Nanobody mutations against a Rhodococcus recombinase domain-containing protein

Target, a recombinase domain-containing protein from Rhodococcus sp. KBW08: MLCPRPVLCRILVLRNTGRTMQYICDELNDEGIRTPAGKAVWRRNTISRLLKTAAAGEIRKELRMPECISIFGGDVLQEGGERLAA

Starting nanobody binder (both chains are numbered sequentially): QVQLQESGGGLVQAGGSLRLSCTASGRTFEVYNMGWFRQAPGKDREFVAAINPFGRTTDNAGSVKGRFTISRDNAKNTVYLQMNSLKPEDTAVYYCAAVQVGYTMTLENFQYWGQGTQVTVSS

The two are predicted to dock like this:
């Protein structure tokens, strides 16, 4: 089951800002957002799996999260695939 | 539910500066793109600037390019618009708006809006 893009984006941002997996579950449950499998309750292992998906990796690049834009210890790509210095 | 409250508007002379603030409550602020729009009397609401949760900004509207700077402080649930070199044509009601990450930052997609704050620039 595919996670809707807005839901996955929200999970990624909350995790990147330091929120716990349980906090993220509570937020999604309070809003009544169903899991990708259609269940009413989000669990921490569901959050953990979604964070490891290829879709999550692509969204991290799109949002330019710190690990995608850092040059300290790695390369940074711009749109189009070219390497850039920070 | 996200409630947005603008502040910092007022009367300022041309060439002056003003800083608008918008404080959010209700939902987790860091999952929202924040934006500023403005509406002058008799005109359509116009995009001014937007900023994502990580501090990345859109290009500003051409009419304010180089003069206005958007910023945010996630710890204070606040977004700012620093307005410099103000002109009479900047006179408008300025609106703070929010749209959750993952949606395109367009007028029709912004989900939450403040009531607006008046900025008046005199000659």
């Amino acid at each position: 089951m595919l996670c809707p893009r807005p839901v996955l984006c929200r999970i990624l941002v909350l995790r990147n800002t330091g929120r716990t997996m349980q906090y993220i579950c509570d937020e999604l449950n309070d809003e009544g957002i169903r899991t990708p499998a259609g269940k009413a309750v989000w669990r921490r292992n569901t959050i953990s799996r979604l964070l490891k998906t290829a879709a999550a990796g692509e969204i991290r690049k799109e949002l330019r999260m710190p690990e995608c834009i850092s040059i300290f210890g790695g390369d940074v790509l711009q749109e189009g695939g070219e390497r850039l210095a920070a | 539910q996200v409630q947005l409250q603008e502040s910092g508007g007022g009367l300022v002379q041309a060439g002056g500066s003003l800083r608008l603030s918008c404080t959010a409550s209700g939902r987790t602020f860091e999952v929202y793109n924040m934006g500023w729009f403005r509406q002058a009397p008799g005109k359509d609401r116009e995009f001014v600037a937007a900023i994502n949760p990580f501090g990345r900004t859109t290009d500003n509207a051409g009419s304010v390019k180089g003069r206005f700077t958007i910023s945010r402080d996630n710890a204070k649930n606040t977004v700012y618009l620093q307005m410099n070199s103000l002109k009479p044509e900047d006179t408008a009601v300025y609106y703070c708006a929010a749209v959750q990450v993952g949606y395109t930052m367009t007028l029709e997609n912004f989900q939450y809006w403040g009531q607006g704050t008046q900025v008046t620039v005199s000659s």

Every structure and every effect on binding described here comes from computation, not experiment.

1. Val101, in the binder's CDR3 loop, packs against target Cys9 and Val13. Is the Val101Leu mutant expected to keep, gain or lose binding? Result: It is likely to lose a great deal, so the starting design remains the parent. The mutant cannot be placed reliably on the target. Leucine is just as hydrophobic but reaches farther, which suggests a tight fit against this target helix.

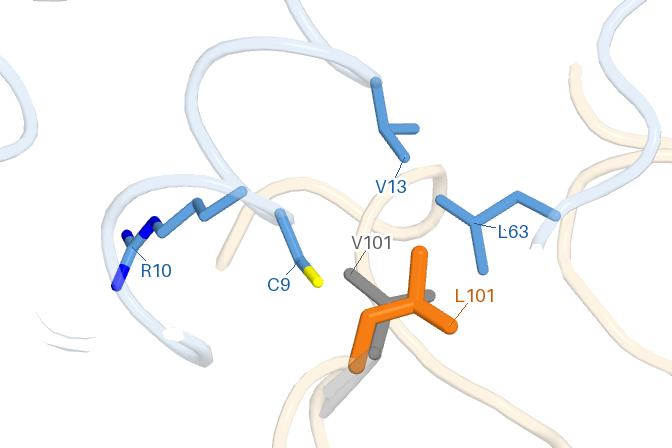
Val101Leu is overlaid on the parent's pose near target Cys9, Arg10, Val13 and Leu63, with the old side chain gray, the new one orange and target residues blue. Only one of the repeated predictions is pictured each time, with dashes for its possible hydrogen bonds; the discussion ignores those that don't recur across predictions.

2. Arg56, in CDR2, lies against target Ile69. True or false: Arg56Ile would boost predicted affinity? Result: True, and this mutant becomes the parent. Ile56 packs against target Arg64 instead. The binder shifts, its Arg27 gaining a salt bridge to target Glu27 while its Pro53 leaves target Val13. Isoleucine may suit the hydrocarbon stem of Arg64 while removing a positive charge from its neighborhood.

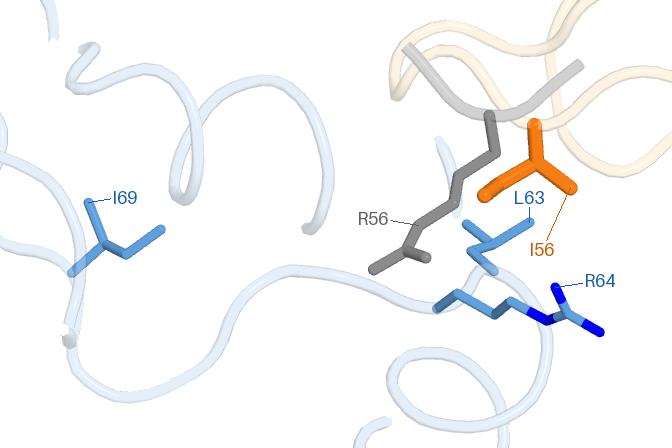
Arg56Ile is shown with target Leu63, Arg64 and Ile69.

3. Tyr103, in CDR3, rests on target Pro6. Would Tyr103Gly bind any differently from the parent? Result: Yes, more weakly in the prediction, and it is dropped. Gly103 makes no lasting contact, the binder moves, and its Val101 loses target Val13. Aromatic rings stack well on proline, and glycine has no side chain to replace that surface.

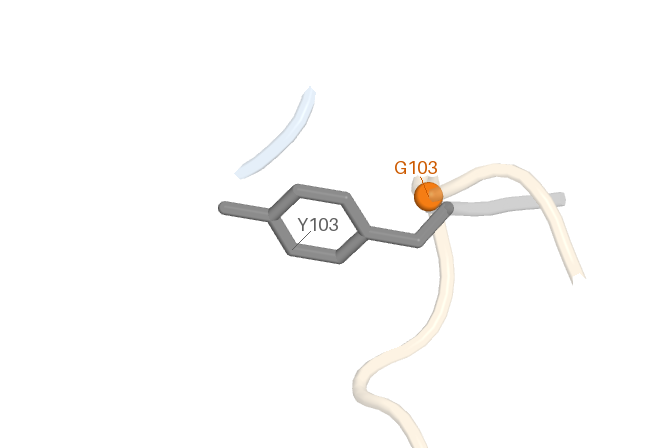
Tyr103Gly is shown, with no target residue near enough to draw.

4. Phe110, in CDR3, has no consistent contact with the target. Should Phe110Tyr be expected to keep, gain or lose binding? Result: It is likely to keep about the same binding, and the parent is retained. Tyr110 also lacks a steady contact, although a shift returns binder Pro53 to target Val13. The added hydroxyl apparently finds no useful partner.

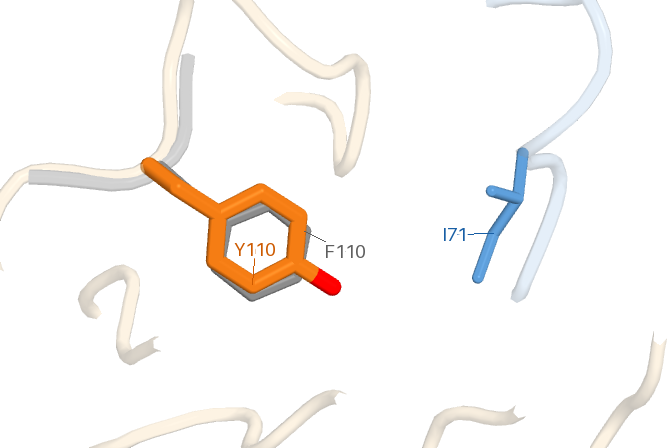
Phe110Tyr is shown with target Ile71.

5. Gly102, in CDR3, only grazes target Arg5, Pro6 and Cys9. True or false: Gly102Tyr would raise computed affinity? Result: False; it falls sharply, and the mutation is discarded. No dependable bound arrangement emerges. The loop probably passes too close to the target helix to admit a ring, so sparse contact need not mean spare room.

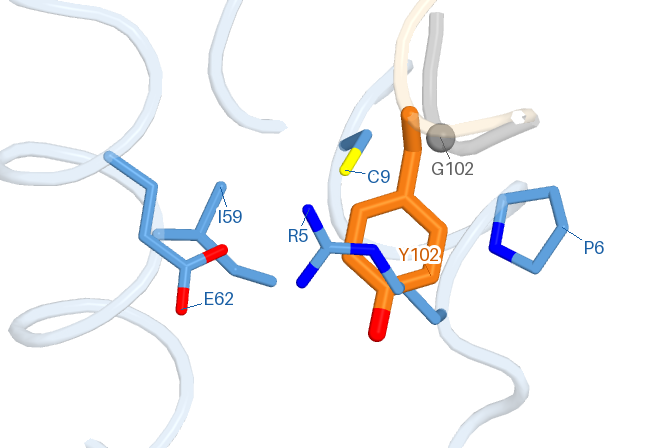
Gly102Tyr is overlaid on the parent's pose near target Arg5, Pro6, Cys9, Ile59 and Glu62.

6. Would Tyr103Asn, which replaces the binder's ring on target Pro6 with a small amide, change binding relative to the parent? Result: Yes, modelled binding is weaker, so Tyr103 stays. Asn103 still packs on Pro6, but the binder shifts and its Val101 loses target Val13. Touching the proline seems insufficient without the broad face of a ring.

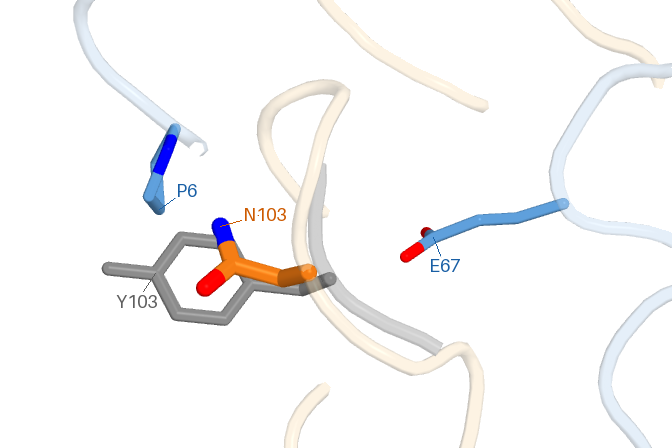
Tyr103Asn is shown with target Pro6 and Glu67.

7. Is Gly102Pro, at the binder position that brushes target Arg5, Pro6 and Cys9, expected to keep, gain or lose binding? Result: It is likely to lose heavily, and the parent stands. The prediction settles on no trustworthy complex. Proline adds bulk and restricts the backbone, and either could disrupt a closely fitted loop.

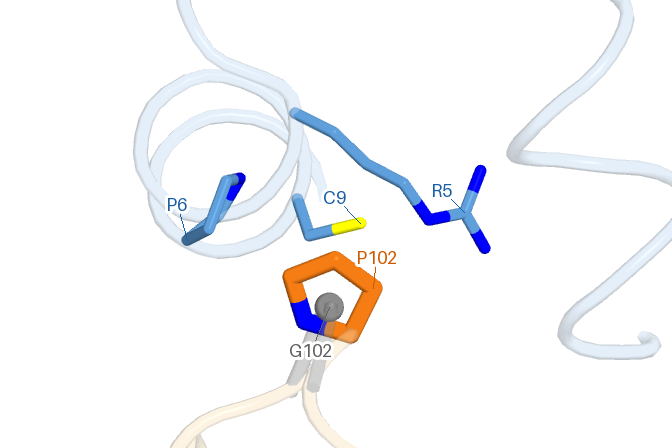
Gly102Pro is overlaid on the parent's pose near target Arg5, Pro6 and Cys9.

8. Phe54, in CDR2, packs against target Val13, Asn16, Leu63, Met65 and Pro66. True or false: Phe54Tyr would boost predicted affinity? Result: True, and the new parent carries Arg56Ile + Phe54Tyr. Tyr54 keeps the first three partners and exchanges the last two for target Arg64. As the binder resettles, its Phe47, Pro53 and Thr58 pick up target Ile71, Val13 and Ile69, respectively. Tyrosine preserves the ring and adds a hydroxyl that may suit this partly polar patch, though the gain could also come from the shift.

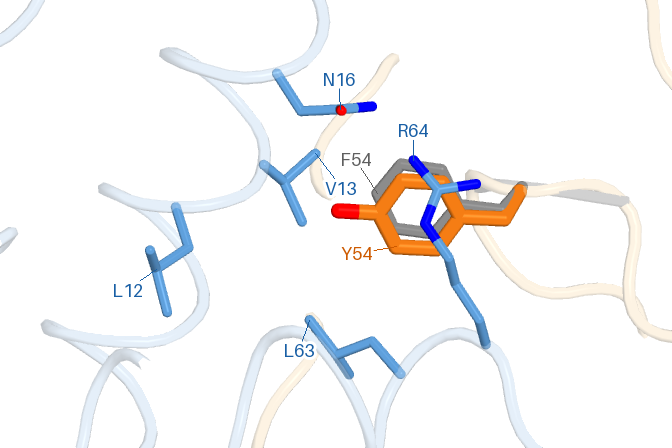
Phe54Tyr is shown with target Leu12, Val13, Asn16, Leu63 and Arg64.

9. Thr28, in CDR1, forms hydrogen bonds with target Tyr23 and Glu27. Would Thr28Asn bind any differently from the parent? Result: Yes, more strongly in the model, and it joins the two earlier mutations in the parent. Asn28 keeps both bonds, adds one to target Arg19 and packs on target Leu14. The binder shifts, and its Phe47, Met105 and Phe110 lose target Ile71. An amide both donates and accepts hydrogen bonds, which plausibly lets it link all three polar partners.

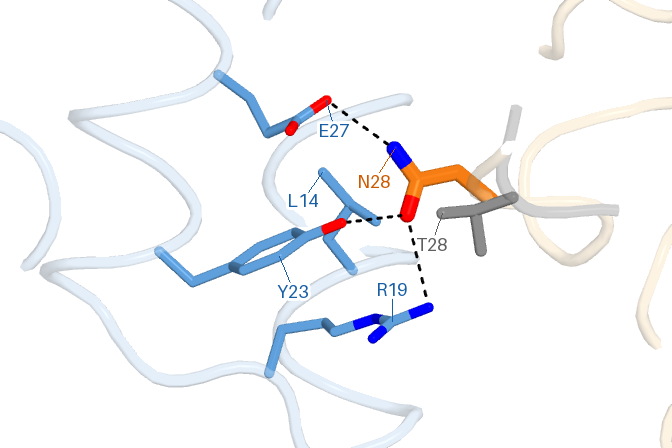
Thr28Asn is shown with target Leu14, Arg19, Tyr23 and Glu27.

10. In this parent, binder Tyr54 packs on target Val13, Asn16, Leu63, Met65 and Pro66, and also hydrogen-bonds to Asn16. Is Tyr54Val expected to keep, gain or lose binding? Result: It is likely to lose binding and is set aside. The binder moves, and Val54 only skims target Asn16, Leu63 and Arg64. Valine seems too short to cover the patch, and its side chain cannot form a hydrogen bond.

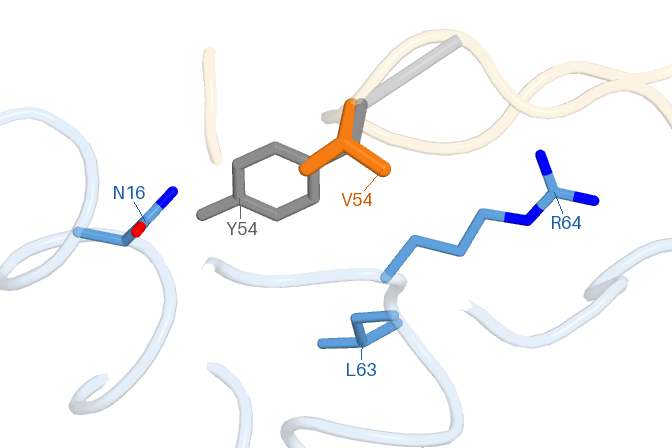
Tyr54Val is shown with target Asn16, Leu63 and Arg64.

11. Binder Asn28 packs on target Leu14 and bonds to Arg19, Tyr23 and Glu27. True or false: Asn28Ala would increase computed affinity? Result: False; it goes down, so Asn28 stays. Ala28 makes only glancing contact with target Leu14, Tyr23 and Glu27. Together with threonine and asparagine, this suggests that the position rewards hydrogen bonding.

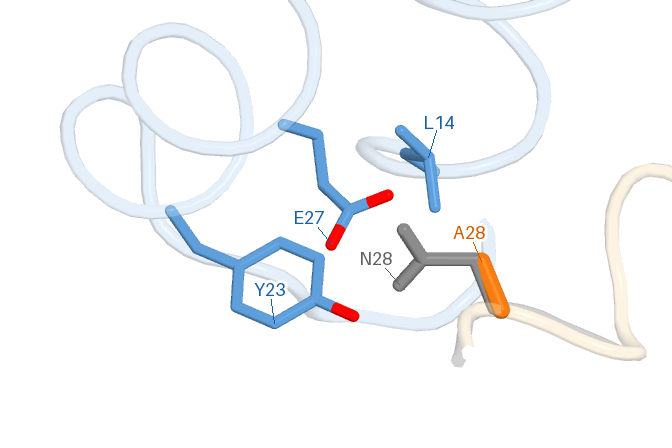
Asn28Ala is shown with target Leu14, Tyr23 and Glu27.

12. Thr57, in CDR2, has no stable target contact. Would Thr57Pro bind any differently from the parent? Result: No, predicted binding is essentially the same, and the mutation is not adopted. Pro57 brushes target Pro66, and a shift brings binder Met105 against target Glu67. This peripheral position appears to tolerate a stiffer backbone without profiting from it.

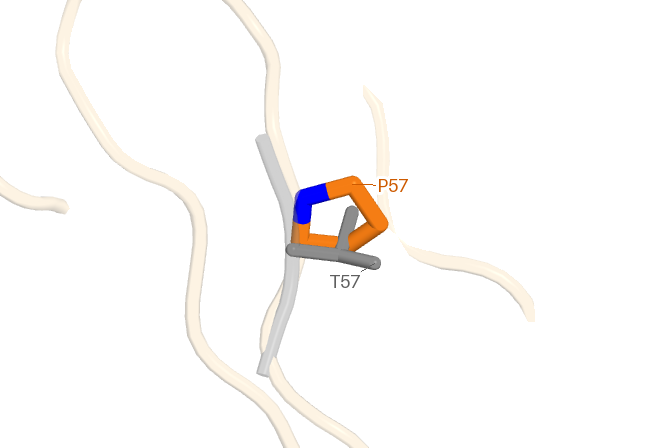
Thr57Pro is shown, with no target residue close enough to appear.

13. Asn52, in CDR2, hydrogen-bonds to the backbone of target Leu63. Should Asn52Asp be expected to keep, gain or lose binding? Result: It is likely to lose much of it, and the parent is unchanged. Asp52 merely grazes target Leu63 and Pro66. The binder shifts, its Tyr54 and Ile56 losing target Leu63 and Arg64, respectively, although its Val101 regains target Val13. Asparagine probably donates its bond to a backbone carbonyl, which negatively charged aspartate cannot do despite its similar shape.

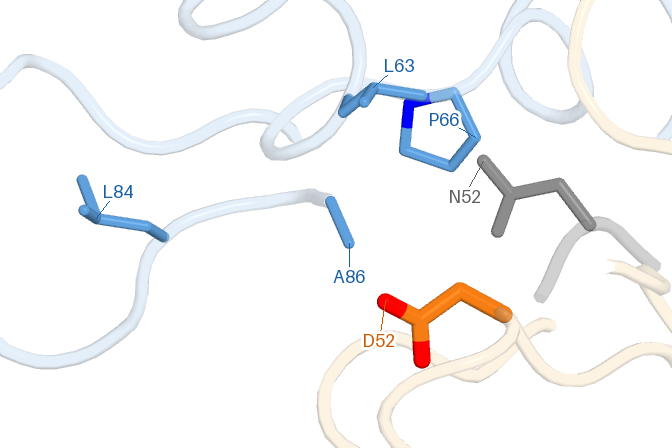
Asn52Asp is shown with target Leu63, Pro66, Leu84 and Ala86.

14. Binder Tyr103 still sits on target Pro6. True or false: Tyr103Arg would improve modelled affinity? Result: False; it declines, and tyrosine is kept. Arg103 packs on Pro6 too, and binder Val101 gains target Leu63, so the contacts alone do not explain the loss. Since glycine and asparagine also fall short, the aromatic ring may be what matters.

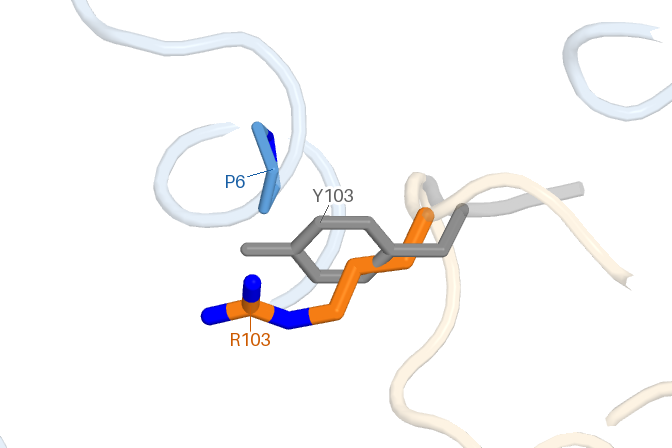
Tyr103Arg is shown with target Pro6.

15. Binder Gly102 lies lightly against target Arg5, Pro6 and Cys9. Would Gly102Asp bind any differently from the parent? Result: Yes, far more weakly by prediction, and it is not carried forward. No convincing complex is found. Aspartate could in principle pair with target Arg5, but lack of room probably outweighs any attraction.

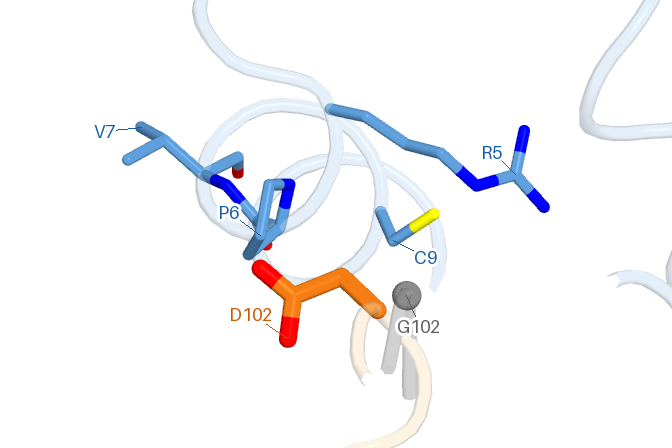
Gly102Asp is overlaid on the parent's pose near target Arg5, Pro6, Val7 and Cys9.

16. Binder Tyr54 bonds to target Asn16 and covers the patch from Val13 to Leu63, Met65 and Pro66. Is Tyr54Met expected to keep, gain or lose binding? Result: A large loss is likely, so Tyr54 remains. Met54 has only faint contact with target Val13 and Asn16. The binder shifts and its Ile56 leaves target Arg64, while its Thr57, Val101 and Met105 gain target Ile69, Val13 and Phe72, respectively. Those scattered gains do not compensate, suggesting that a flexible hydrophobic chain cannot replace a flat ring here.

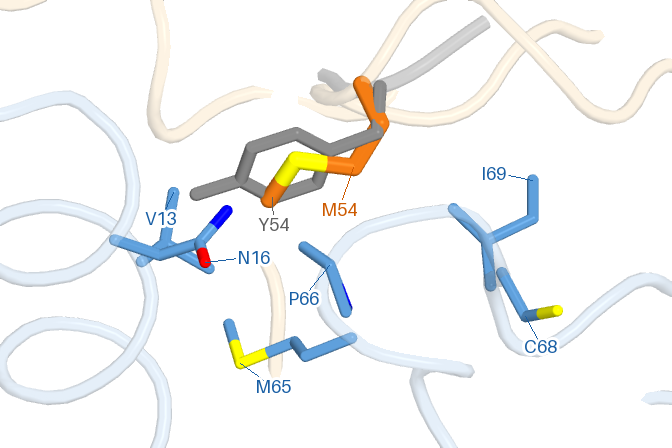
Tyr54Met is shown with target Val13, Asn16, Met65, Pro66, Cys68 and Ile69.

17. Gly102Ala adds one methyl group where the binder skims target Arg5, Pro6 and Cys9. True or false: it would boost predicted affinity? Result: False; affinity drops steeply, and Gly102 stays. Ala102 packs on Pro6 and Cys9 and makes a backbone hydrogen bond to Arg5, while binder Val101 gains target Leu63. However, the binder shifts, and its Gln100 loses both a hydrogen bond to the Pro6 backbone and its packing on target Arg10. As with the larger replacements, the loop seems to need glycine's small size or backbone freedom.

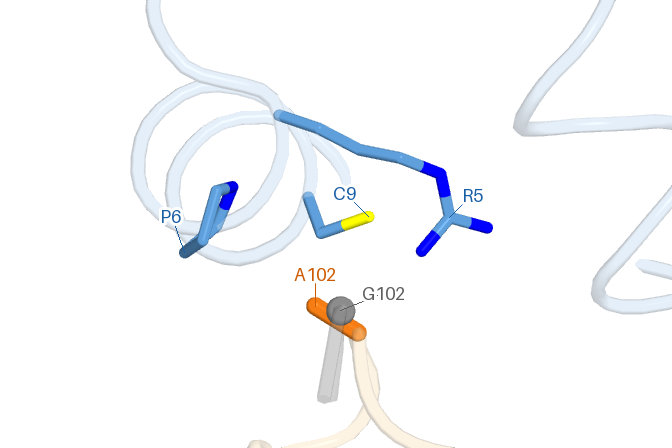
Gly102Ala is shown with target Arg5, Pro6 and Cys9.

18. Thr104, in CDR3, packs against target Ala86. Would Thr104Ile bind any differently from the parent? Result: Yes, computed binding is weaker, and the parent is kept. The binder shifts, and Ile104 holds no steady contact. The smaller, polar threonine may better suit this spot at the end of the target chain.

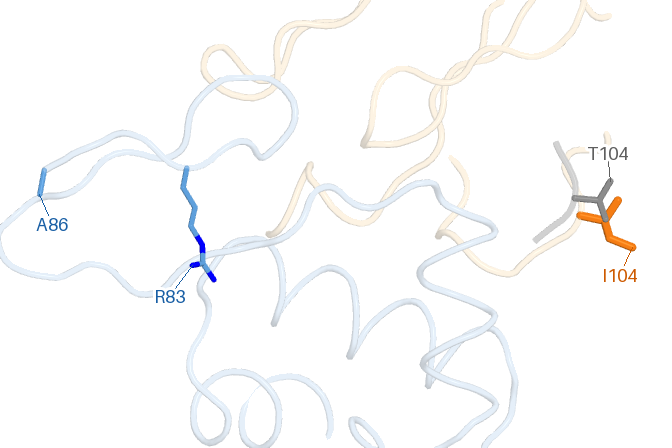
Thr104Ile is shown with target Arg83 and Ala86.

The best design overall is Thr28Asn + Phe54Tyr + Arg56Ile. It is predicted to bind far better than the starting nanobody, with moderate confidence in the modelled interface.

Final sequence: QVQLQESGGGLVQAGGSLRLSCTASGRNFEVYNMGWFRQAPGKDREFVAAINPYGITTDNAGSVKGRFTISRDNAKNTVYLQMNSLKPEDTAVYYCAAVQVGYTMTLENFQYWGQGTQVTVSS

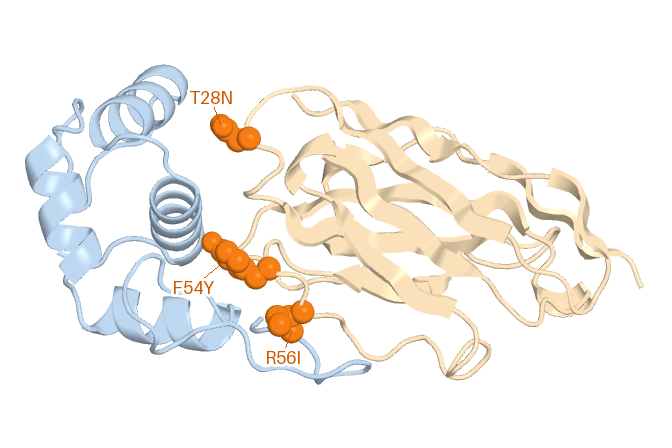
The whole final complex is shown with the target pale blue, the binder pale orange and the side chains that differ from the start as orange spheres.

The predictions favor a polar network in the binder's CDR1. Asn28 bonds to target Arg19, Tyr23 and Glu27, flanked by salt bridges from binder Arg27 to target Glu27 and from binder Glu30 to target Arg19. Binder Val31 adds packing on target Arg10, Val13 and Leu14, though positions 27, 30 and 31 are untested by mutation.

In CDR2, they favor a neutral hydrogen-bonding amide at 52 for the backbone of target Leu63, an aromatic ring at 54, preferably tyrosine, between target Val13, Asn16 and Leu63, and isoleucine over arginine at 56, beside target Arg64. In CDR3, they favor the original residues: Gln100 bonded to target Pro6 and Arg10, compact Val101 on target Cys9, glycine at 102, aromatic Tyr103 on target Pro6 and small Thr104 by target Ala86.

The changes tried at binder positions 57 and 110 make little predicted difference. The ones to avoid are removing hydrogen bonds at 28, placing a negative charge at 52, losing the ring at 54 or 103, enlarging 101 or 104, and adding a side chain at 102.